Side-chain swaps in a nanobody against 5-formyltetrahydrofolate cyclo-ligase

The target is 5-formyltetrahydrofolate cyclo-ligase from Devosiaceae: MSEQTVDEKEAIDARKAALRTEAHEKRGGLSSSFRKEAARAAAETFIAAVPVPFEQTISIYWAIRDELDCTPLLSHFMDDGHKVCLPVVMGRGLPLEMRLWSPTDPLVPNGFNTLAPPETAQKVIPDIVVTPLLGFDKEGTRLGYGGGYYDRSLASWPQKPLLVGYAFGVQEFDHLPRDTHDVPLDMVVTENGVRRFSAAE

The starting nanobody, numbered sequentially along its chain: ELQLVESGGGLVQAGGSLTVSCAASGDLSNYDVVGWSRQAPGKERELVAEIYSDGTLYYADTVKGRFTISRDNAKNTLYLQMNSLKPEDTAMYYCAAGFPAGAGGGEHWGQGTQVTVSG

In silico complex, binder last:
């Protein structure tokens, strides 16, 4: 598909909004104990399946709301001495800034009702991005929160990182609509394992 | 920094209704998500309801059908209308505004307002 009409884009946007409502309900229905075990299982799966060379930088998010908790994964890479960066919101409609971080560094107010590594932290472009999402499908289409932050960030970098969705298994949909600006996942890790998606060659 | 001030809490009988509100010092339309969380004594904070910038609404299963989140852009105020209140709704209610992609989110950005449901 080389071009979308205005009517097609409006239909996609409306469908995505409806799917986001469903996605929030599915993810929100999980028990605390299931979430904790899923976080452990997903981290073990990622570590076994996704090699991260020491010269590379991995972006890992800090879970908010009812996102799959990345803390076990974050702790693993920090304890191993890997370079880890956190995403920083710079404003609505702007790409994320990725800042190196370690647990001994404070997270400080960022001016957008979020916390972030300090402005003095080294800014980097990650080689591997672990991204949260509301939904994914069998083709690697992801449903995000609608802000477009990861898509804009990916478009702003000179080289596309390995894009890894990090989600609960219940966040899988049969089919998700894809906009022309949507960057598909290379793989998704859930508590049930890894799914690798066929990349365009 | 955005400041959020919750108000409207109080004591209410089971089966009753109450509206809590959140006054913002800045334009809430500049945020991707605004919403309410609550924390009962001795329990972890739980998400109650959210409005996303695309108009998507979320409600926790425990409040769905009873609570309504809304916002008034002219007053820069977020509301939570709570109907058919139950004793298990007793909690400190907090509002927040933010961006789901950020590194640290979901902290209580206001002091909260106490809702107590008796009977």
């Amino acid at each position: 598909m080389s071009e979308q009409t205005v009517d097609e884009k409006e239909a996609i946007d409306a469908r995505k909004a409806a799917l986001r409502t469903e996605a929030h309900e599915k993810r929100g229905g999980l028990s605390s104990s299931f979430r904790k075990e899923a976080a452990r299982a997903a981290a073990e799966t990622f570590i076994a399946a996704v090699p991260v060379p020491f010269e590379q930088t991995i972006s890992i998010y800090w879970a908010i709301r009812d996102e799959l908790d990345c803390t076990p994964l974050l702790s693993h890479f920090m304890d191993d001495g890997h370079k880890v960066c956190l995403p920083v919101v710079m404003g609505r409609g702007l790409p994320l800034e990725m800042r190196l971080w370690s647990p001994t560094d404070p997270l400080v107010p960022n001016g957008f009702n979020t916390l972030a590594p300090p402005e003095t932290a080294q800014k980097v472009i990650p080689d591997i991005v672990v991204t949260p999402l509301l939904g994914f499908d069998k083709e690697g289409t992801r449903l995000g929160y609608g802000g477009g932050y990861y898509d804009r960030s990916l478009a702003s970098w000179p080289q596309k990182p390995l894009l890894v969705g990090y989600a609960f298994g219940v966040q899988e949909f049969d089919h998700l609509p894809r906009d022309t600006h949507d960057v598909p996942l290379d793989m998704v890790v859930t508590e049930n394992g890894v799914r690798r998606f066929s990349a365009a060659e | 920094e955005l400041q959020l001030v919750e108000s409207g809490g109080g004591l209410v009988q089971a089966g009753g209704s109450l509206t809590v509100s959140c006054a913002a010092s800045g334009d809430l339309s500049n945020y991707d998500v605004v919403g309410w969380s609550r924390q009962a004594p001795g329990k972890e904070r739980e998400l109650v309801a959210e409005i996303y910038s695309d108009g998507t609404l979320y409600y926790a299963d425990t409040v769905k059908g009873r609570f309504t989140i809304s916002r008034d852009n002219a007053k820069n105020t977020l509301y939570l209308q709570m109907n058919s209140l139950k004793p298990e709704d007793t909690a400190m209610y907090y509002c927040a505004a933010g961006f789901p992609a950020g590194a640290g989110g979901g902290e209580h950005w206001g002091q909260g307002t106490q809702v107590t449901v008796s009977g």

All structures, and all verdicts on whether a swap strengthens, weakens or maintains binding, are computed rather than measured.

1. Problem: What does G104P, in the starting binder's CDR3 loop, do? Solution: It is predicted to boost binding greatly, and this variant becomes the current lead. Glycine only grazes target T114 and L115, whereas proline rests against target W62, L107 and L115 and forms a main-chain hydrogen bond with L115. Elsewhere, binder L2 and Y31 gain hydrogen bonds to target N113, while binder S29 loses its bond to target R92 and binder Y31 leaves target F112. The likely benefit is that a nonpolar side chain now covers a hydrophobic patch that glycine cannot fill.

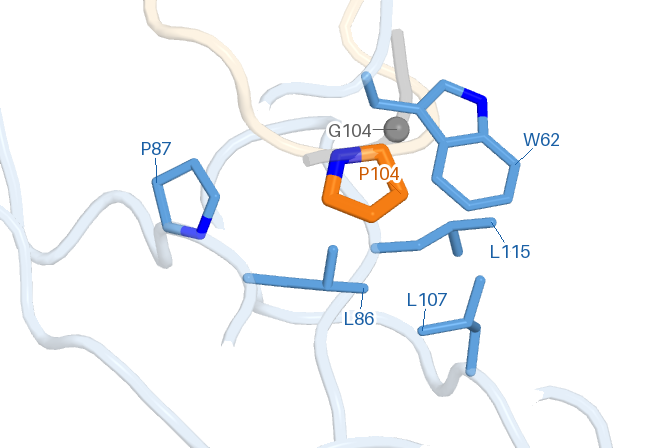
G104P is shown with the old residue in gray, the new one in orange, and target W62, L86, P87, L107 and L115 in blue. These views use one predicted model apiece and draw its polar contacts as dashes; the text follows the consensus of the predictions, so the two can differ.

2. Problem: How does the current lead respond to E107V in CDR3? Solution: The swap is computed to be strongly unfavorable and is dropped. Binder E107 lies against target I64, forms a salt bridge with target R65 and hydrogen-bonds to that arginine's backbone. The valine variant cannot be placed reliably on the target, so its contacts are unknown. A short hydrocarbon side chain can supply neither polar interaction, which probably accounts for the loss.

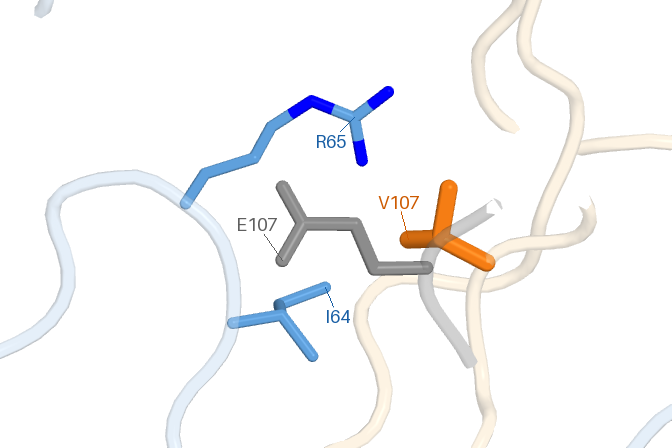
E107V is shown beside target I64 and R65.

3. Problem: What follows when the CDR3 swaps P100G and P104Y are made together? Solution: The pair is predicted to diminish binding, so both prolines stay. Binder P100 sits against target I64 and Y145, while glycine merely brushes target V89 and Y149. Tyrosine at 104 still meets target W62, but trades target L107 and L115 for I64, N110 and T114, with hydrogen bonds to W62, V89 and N110. The binder shifts, its Y52 gaining target R65 and its L2 and Y31 losing target N113. Either the missing proline ring at 100 or the extra bulk at 104 could be responsible.

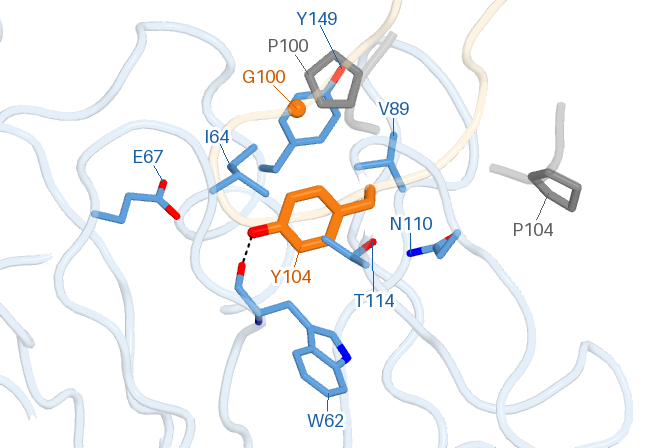
P100G and P104Y are shown near target W62, I64, V89, N110, T114 and Y149, with the old binder laid onto the new pose.

4. Problem: A103G removes a methyl group from CDR3. With what result? Solution: The swap is computed to be unfavorable, and alanine is retained. Alanine touches target T114; glycine instead makes a main-chain hydrogen bond with target P87. Binder A101 gains contact with target L96 and Y150, but binder G102 loses its backbone bond to target W62. Added flexibility may let the loop settle into a less suitable arrangement.

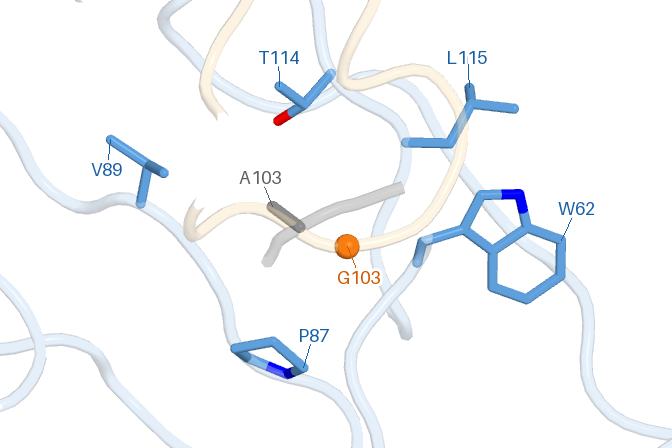
A103G is shown among target W62, P87, V89, T114 and L115.

5. Problem: How does D54R in CDR2 fare together with G102T in CDR3? Solution: The combination is predicted to diminish binding sharply and is set aside. In the current lead, binder D54 forms a salt bridge with target R20, and binder G102 bonds backbone to backbone with target W62. No dependable complex emerges for the variant. Arginine could repel R20 and threonine could crowd the loop, but this trial cannot separate the two effects.

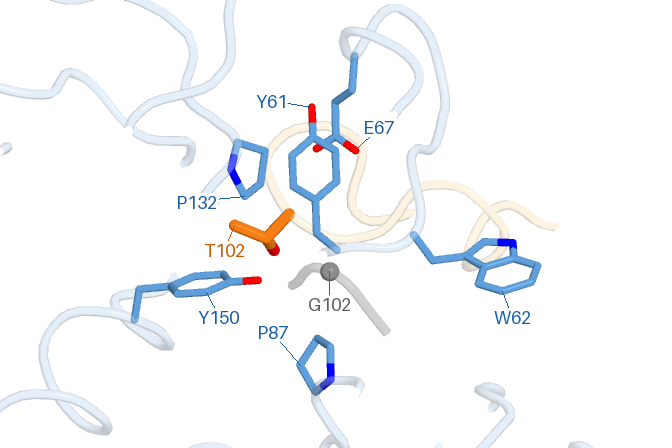
G102T is shown near target Y61, W62, E67, P87, P132 and Y150, with the variant laid onto the earlier design's pose.

6. Problem: A96S adds a hydroxyl at the base of CDR3. What is the effect? Solution: Predicted binding is about the same, and the current lead stands. Alanine has only marginal contact with target R65, while serine hydrogen-bonds to it. Binder S29 and T56 also pick up target R92 and A17, respectively. The new bonds may only repay the cost of taking polar groups out of water.

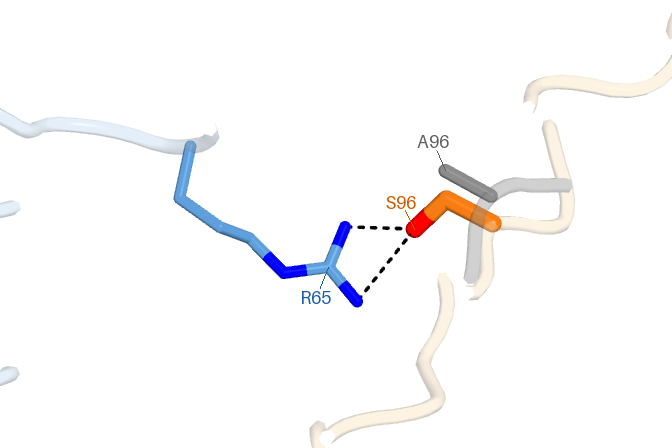
A96S is shown next to target R65.

7. Problem: What happens with P104E in CDR3? Solution: The swap is computed to be highly unfavorable, so proline remains. Proline fits against target W62, L107 and L115, whereas the glutamate variant has no trustworthy placement. A carboxylate is costly to bury, and these aromatic and aliphatic neighbors presumably offer it little compensation.

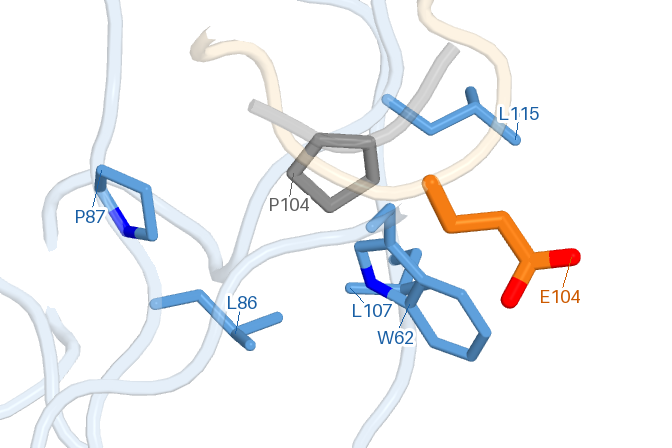
P104E is shown with target W62, L86, P87, L107 and L115.

8. Problem: How does A103Y in CDR3 compare with the current lead? Solution: It is predicted to diminish binding severely and is discarded. Alanine nestles against target T114, but with tyrosine the modelled complex is too uncertain to read. The ring is plausibly too large. Since glycine also falls short, this position appears to suit a small side chain.

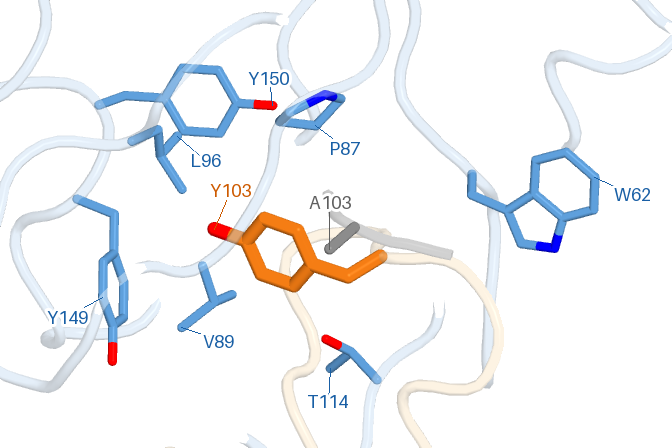
A103Y is shown amid target W62, P87, V89, L96, T114, Y149 and Y150.

9. Problem: F99L trades an aromatic CDR3 side chain for an aliphatic one. How does it fare? Solution: The swap is computed to be favorable and joins the current lead. Both residues make only glancing contact with target I64, R92, F112, T114 and Y149, so the local contacts do not explain the gain. Binder P104 newly reaches target L86, and binder T56 reaches target A17, suggesting an indirect improvement in fit.

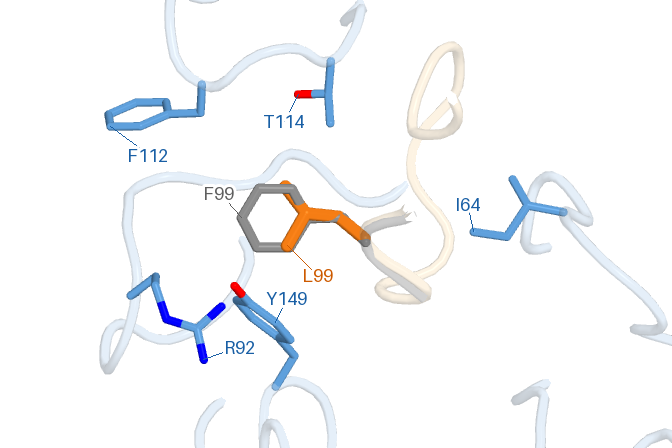
F99L is shown near target I64, R92, F112, T114 and Y149.

10. Problem: What does P104V do in CDR3? Solution: It is computed to be roughly neutral, and the current lead keeps proline. Valine preserves the contacts with target W62, L107 and L115 and the main-chain bond to L115, though it misses target L86. Compact nonpolar bulk therefore seems to matter more here than proline's particular backbone constraint.

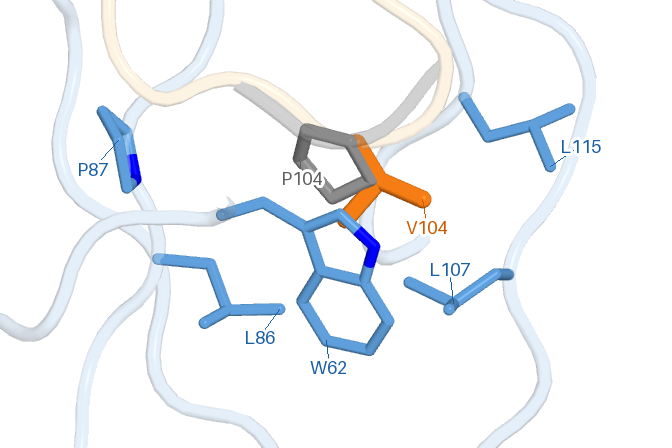
P104V is shown beside target W62, L86, P87, L107 and L115.

11. Problem: What is the outcome of G102D in CDR3? Solution: The swap is predicted to diminish binding greatly and is not kept. Aspartate retains glycine's backbone bond to target W62 and adds contact with target Y61 and P132, but its negative charge lies near target E67. Binder P100 also loses target I64. Charge repulsion and crowding probably outweigh the added contact.

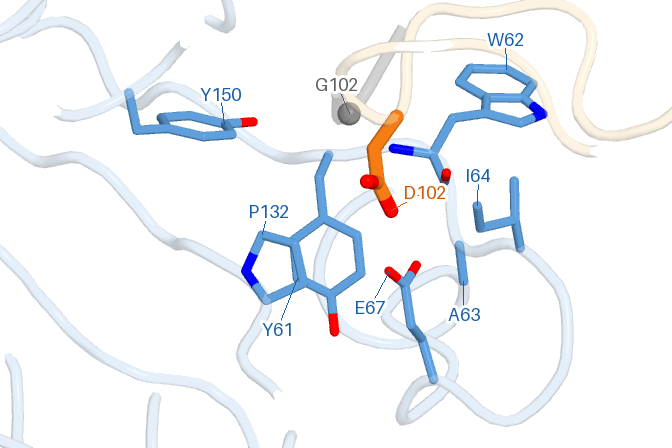
G102D is shown among target Y61, W62, I64, E67, P132 and Y150.

12. Problem: D32N removes a charge from CDR1. What follows? Solution: Predicted binding is essentially unchanged, and aspartate stays. In the current lead, binder D32 forms a salt bridge with target R92; asparagine only skims target Y145, G146, G147 and Y149. That bridge apparently contributes little overall, perhaps because water competes for both charges.

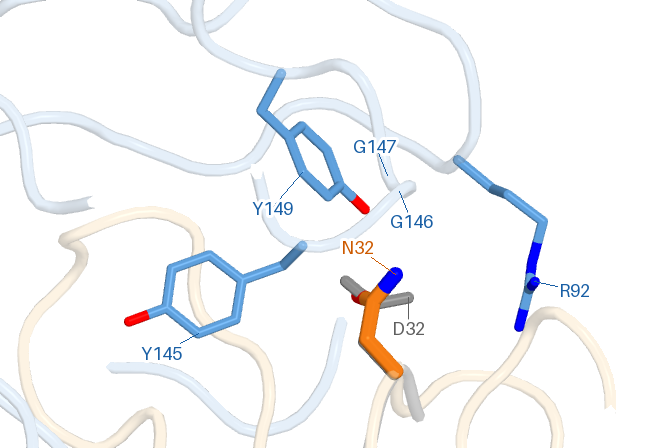
D32N is shown with target R92, Y145, G146, G147 and Y149.

13. Problem: How do the CDR1 swaps Y31F and V33I perform together? Solution: They are predicted to boost binding, and both enter the current lead. Phenylalanine stays against target N113 but gives up tyrosine's hydrogen bond to it. Valine scarcely reaches target R65, while the larger isoleucine presses against both R65 and target Y145. Binder D32 also gains a hydrogen bond to target Y149. Better filling at position 33 is a plausible reason, although neither swap is tested alone.

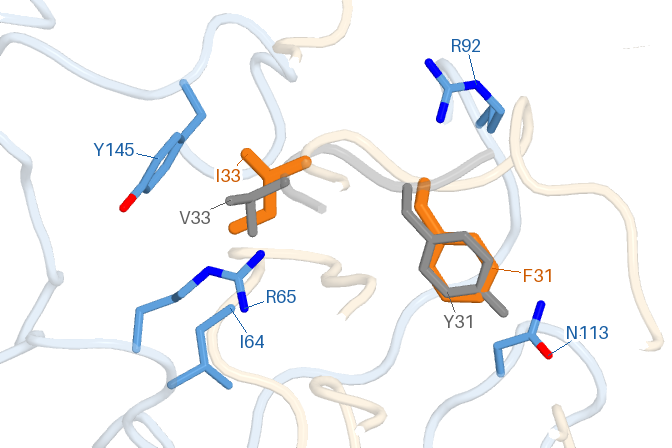
Y31F and V33I are shown near target I64, R65, R92, N113 and Y145.

14. Problem: What results from pairing L99F with E107W in CDR3? Solution: The pair is computed to be unfavorable, leaving the current lead in place. Phenylalanine at 99 leans on target T114, which leucine only brushes. Tryptophan keeps contact with target I64 and R65 but lacks glutamate's salt bridge and hydrogen bond to R65, and binder I33 loses that arginine too. The missing polar interactions may matter, but L99F also undoes an earlier gain, so the cost cannot be assigned to one swap.

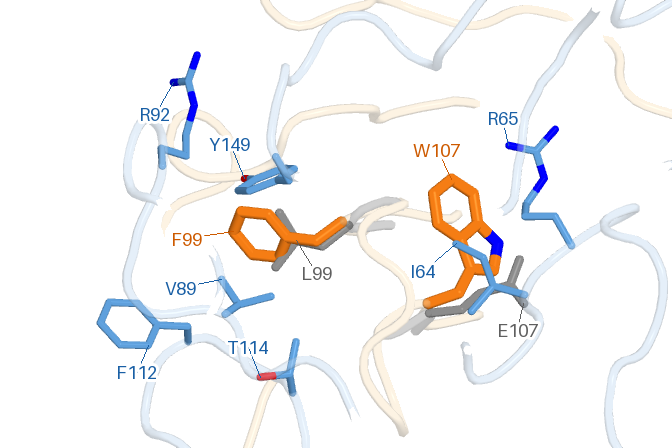
L99F and E107W are shown with target I64, R65, V89, F112, T114 and Y149.

15. Problem: How does the binder respond to G102S in CDR3? Solution: The swap is computed to be strongly unfavorable, and glycine is retained. Serine touches target T114, but the main-chain bond to target W62 disappears. Binder D32 and E44 lose hydrogen bonds to target Y149 and S32, respectively, although binder L99 gains target V89 and Y149. Since even a small neutral residue fares badly, and aspartate does so with the W62 bond intact, the site probably needs glycine's size or backbone freedom.

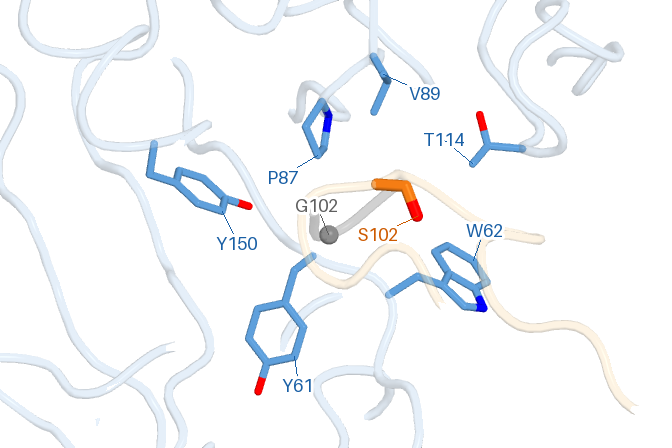
G102S is shown amid target Y61, W62, P87, V89, T114 and Y150.

16. Problem: What is the effect of A101L in CDR3? Solution: It is predicted to diminish binding and is not adopted. Like alanine, leucine contacts target Y149 and bonds through its backbone to target Y150, and it also reaches target V89. However, binder D32 loses its hydrogen bond to Y149. The extra bulk may disturb the fit around that tyrosine.

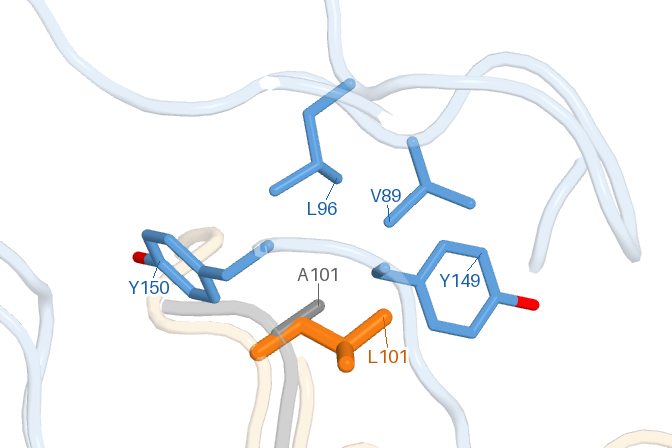
A101L is shown beside target V89, L96, Y149 and Y150.

The best design overall carries Y31F, V33I, F99L and G104P. Its interface is modelled with confidence, and it is predicted to bind far better than the start.

Its sequence is: ELQLVESGGGLVQAGGSLTVSCAASGDLSNFDIVGWSRQAPGKERELVAEIYSDGTLYYADTVKGRFTISRDNAKNTLYLQMNSLKPEDTAMYYCAAGLPAGAPGGEHWGQGTQVTVSG

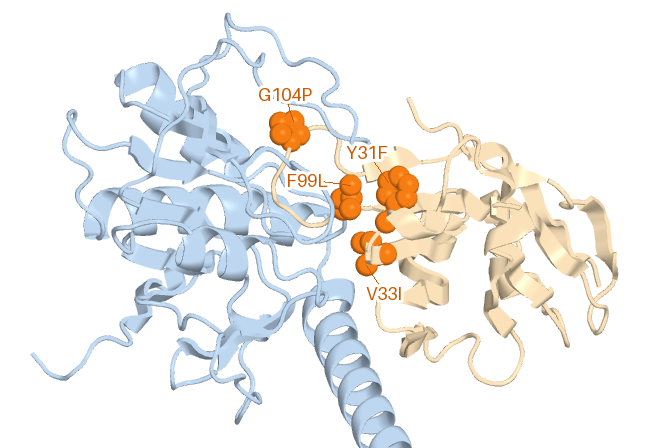
The whole final complex is shown with the target in pale blue, the binder in pale orange, and side chains that differ from the start as orange spheres.

Against this target, the predictions favor a compact CDR3 with main-chain hydrogen bonds to target W62, L115 and Y150. They prefer proline or valine at binder position 104, against target W62, L107 and L115, and glycine at binder position 102 with an alanine on each side. They also favor glutamate at binder position 107, paired with target R65, and leucine over phenylalanine at binder position 99. In CDR1, F31 and I33 are favored as a pair. Binder P100 and the salt bridges from binder E50 and D54 to target R65 and R20 remain in the best model, though none is tested alone.

The predictions argue against a negative charge at binder position 104, a side chain at 102, bulk at 101 or 103, and loss of the carboxylate at 107. Extra contacts bring no predicted benefit at 101 or 102, where the target appears to reward small residues that preserve the loop's fit.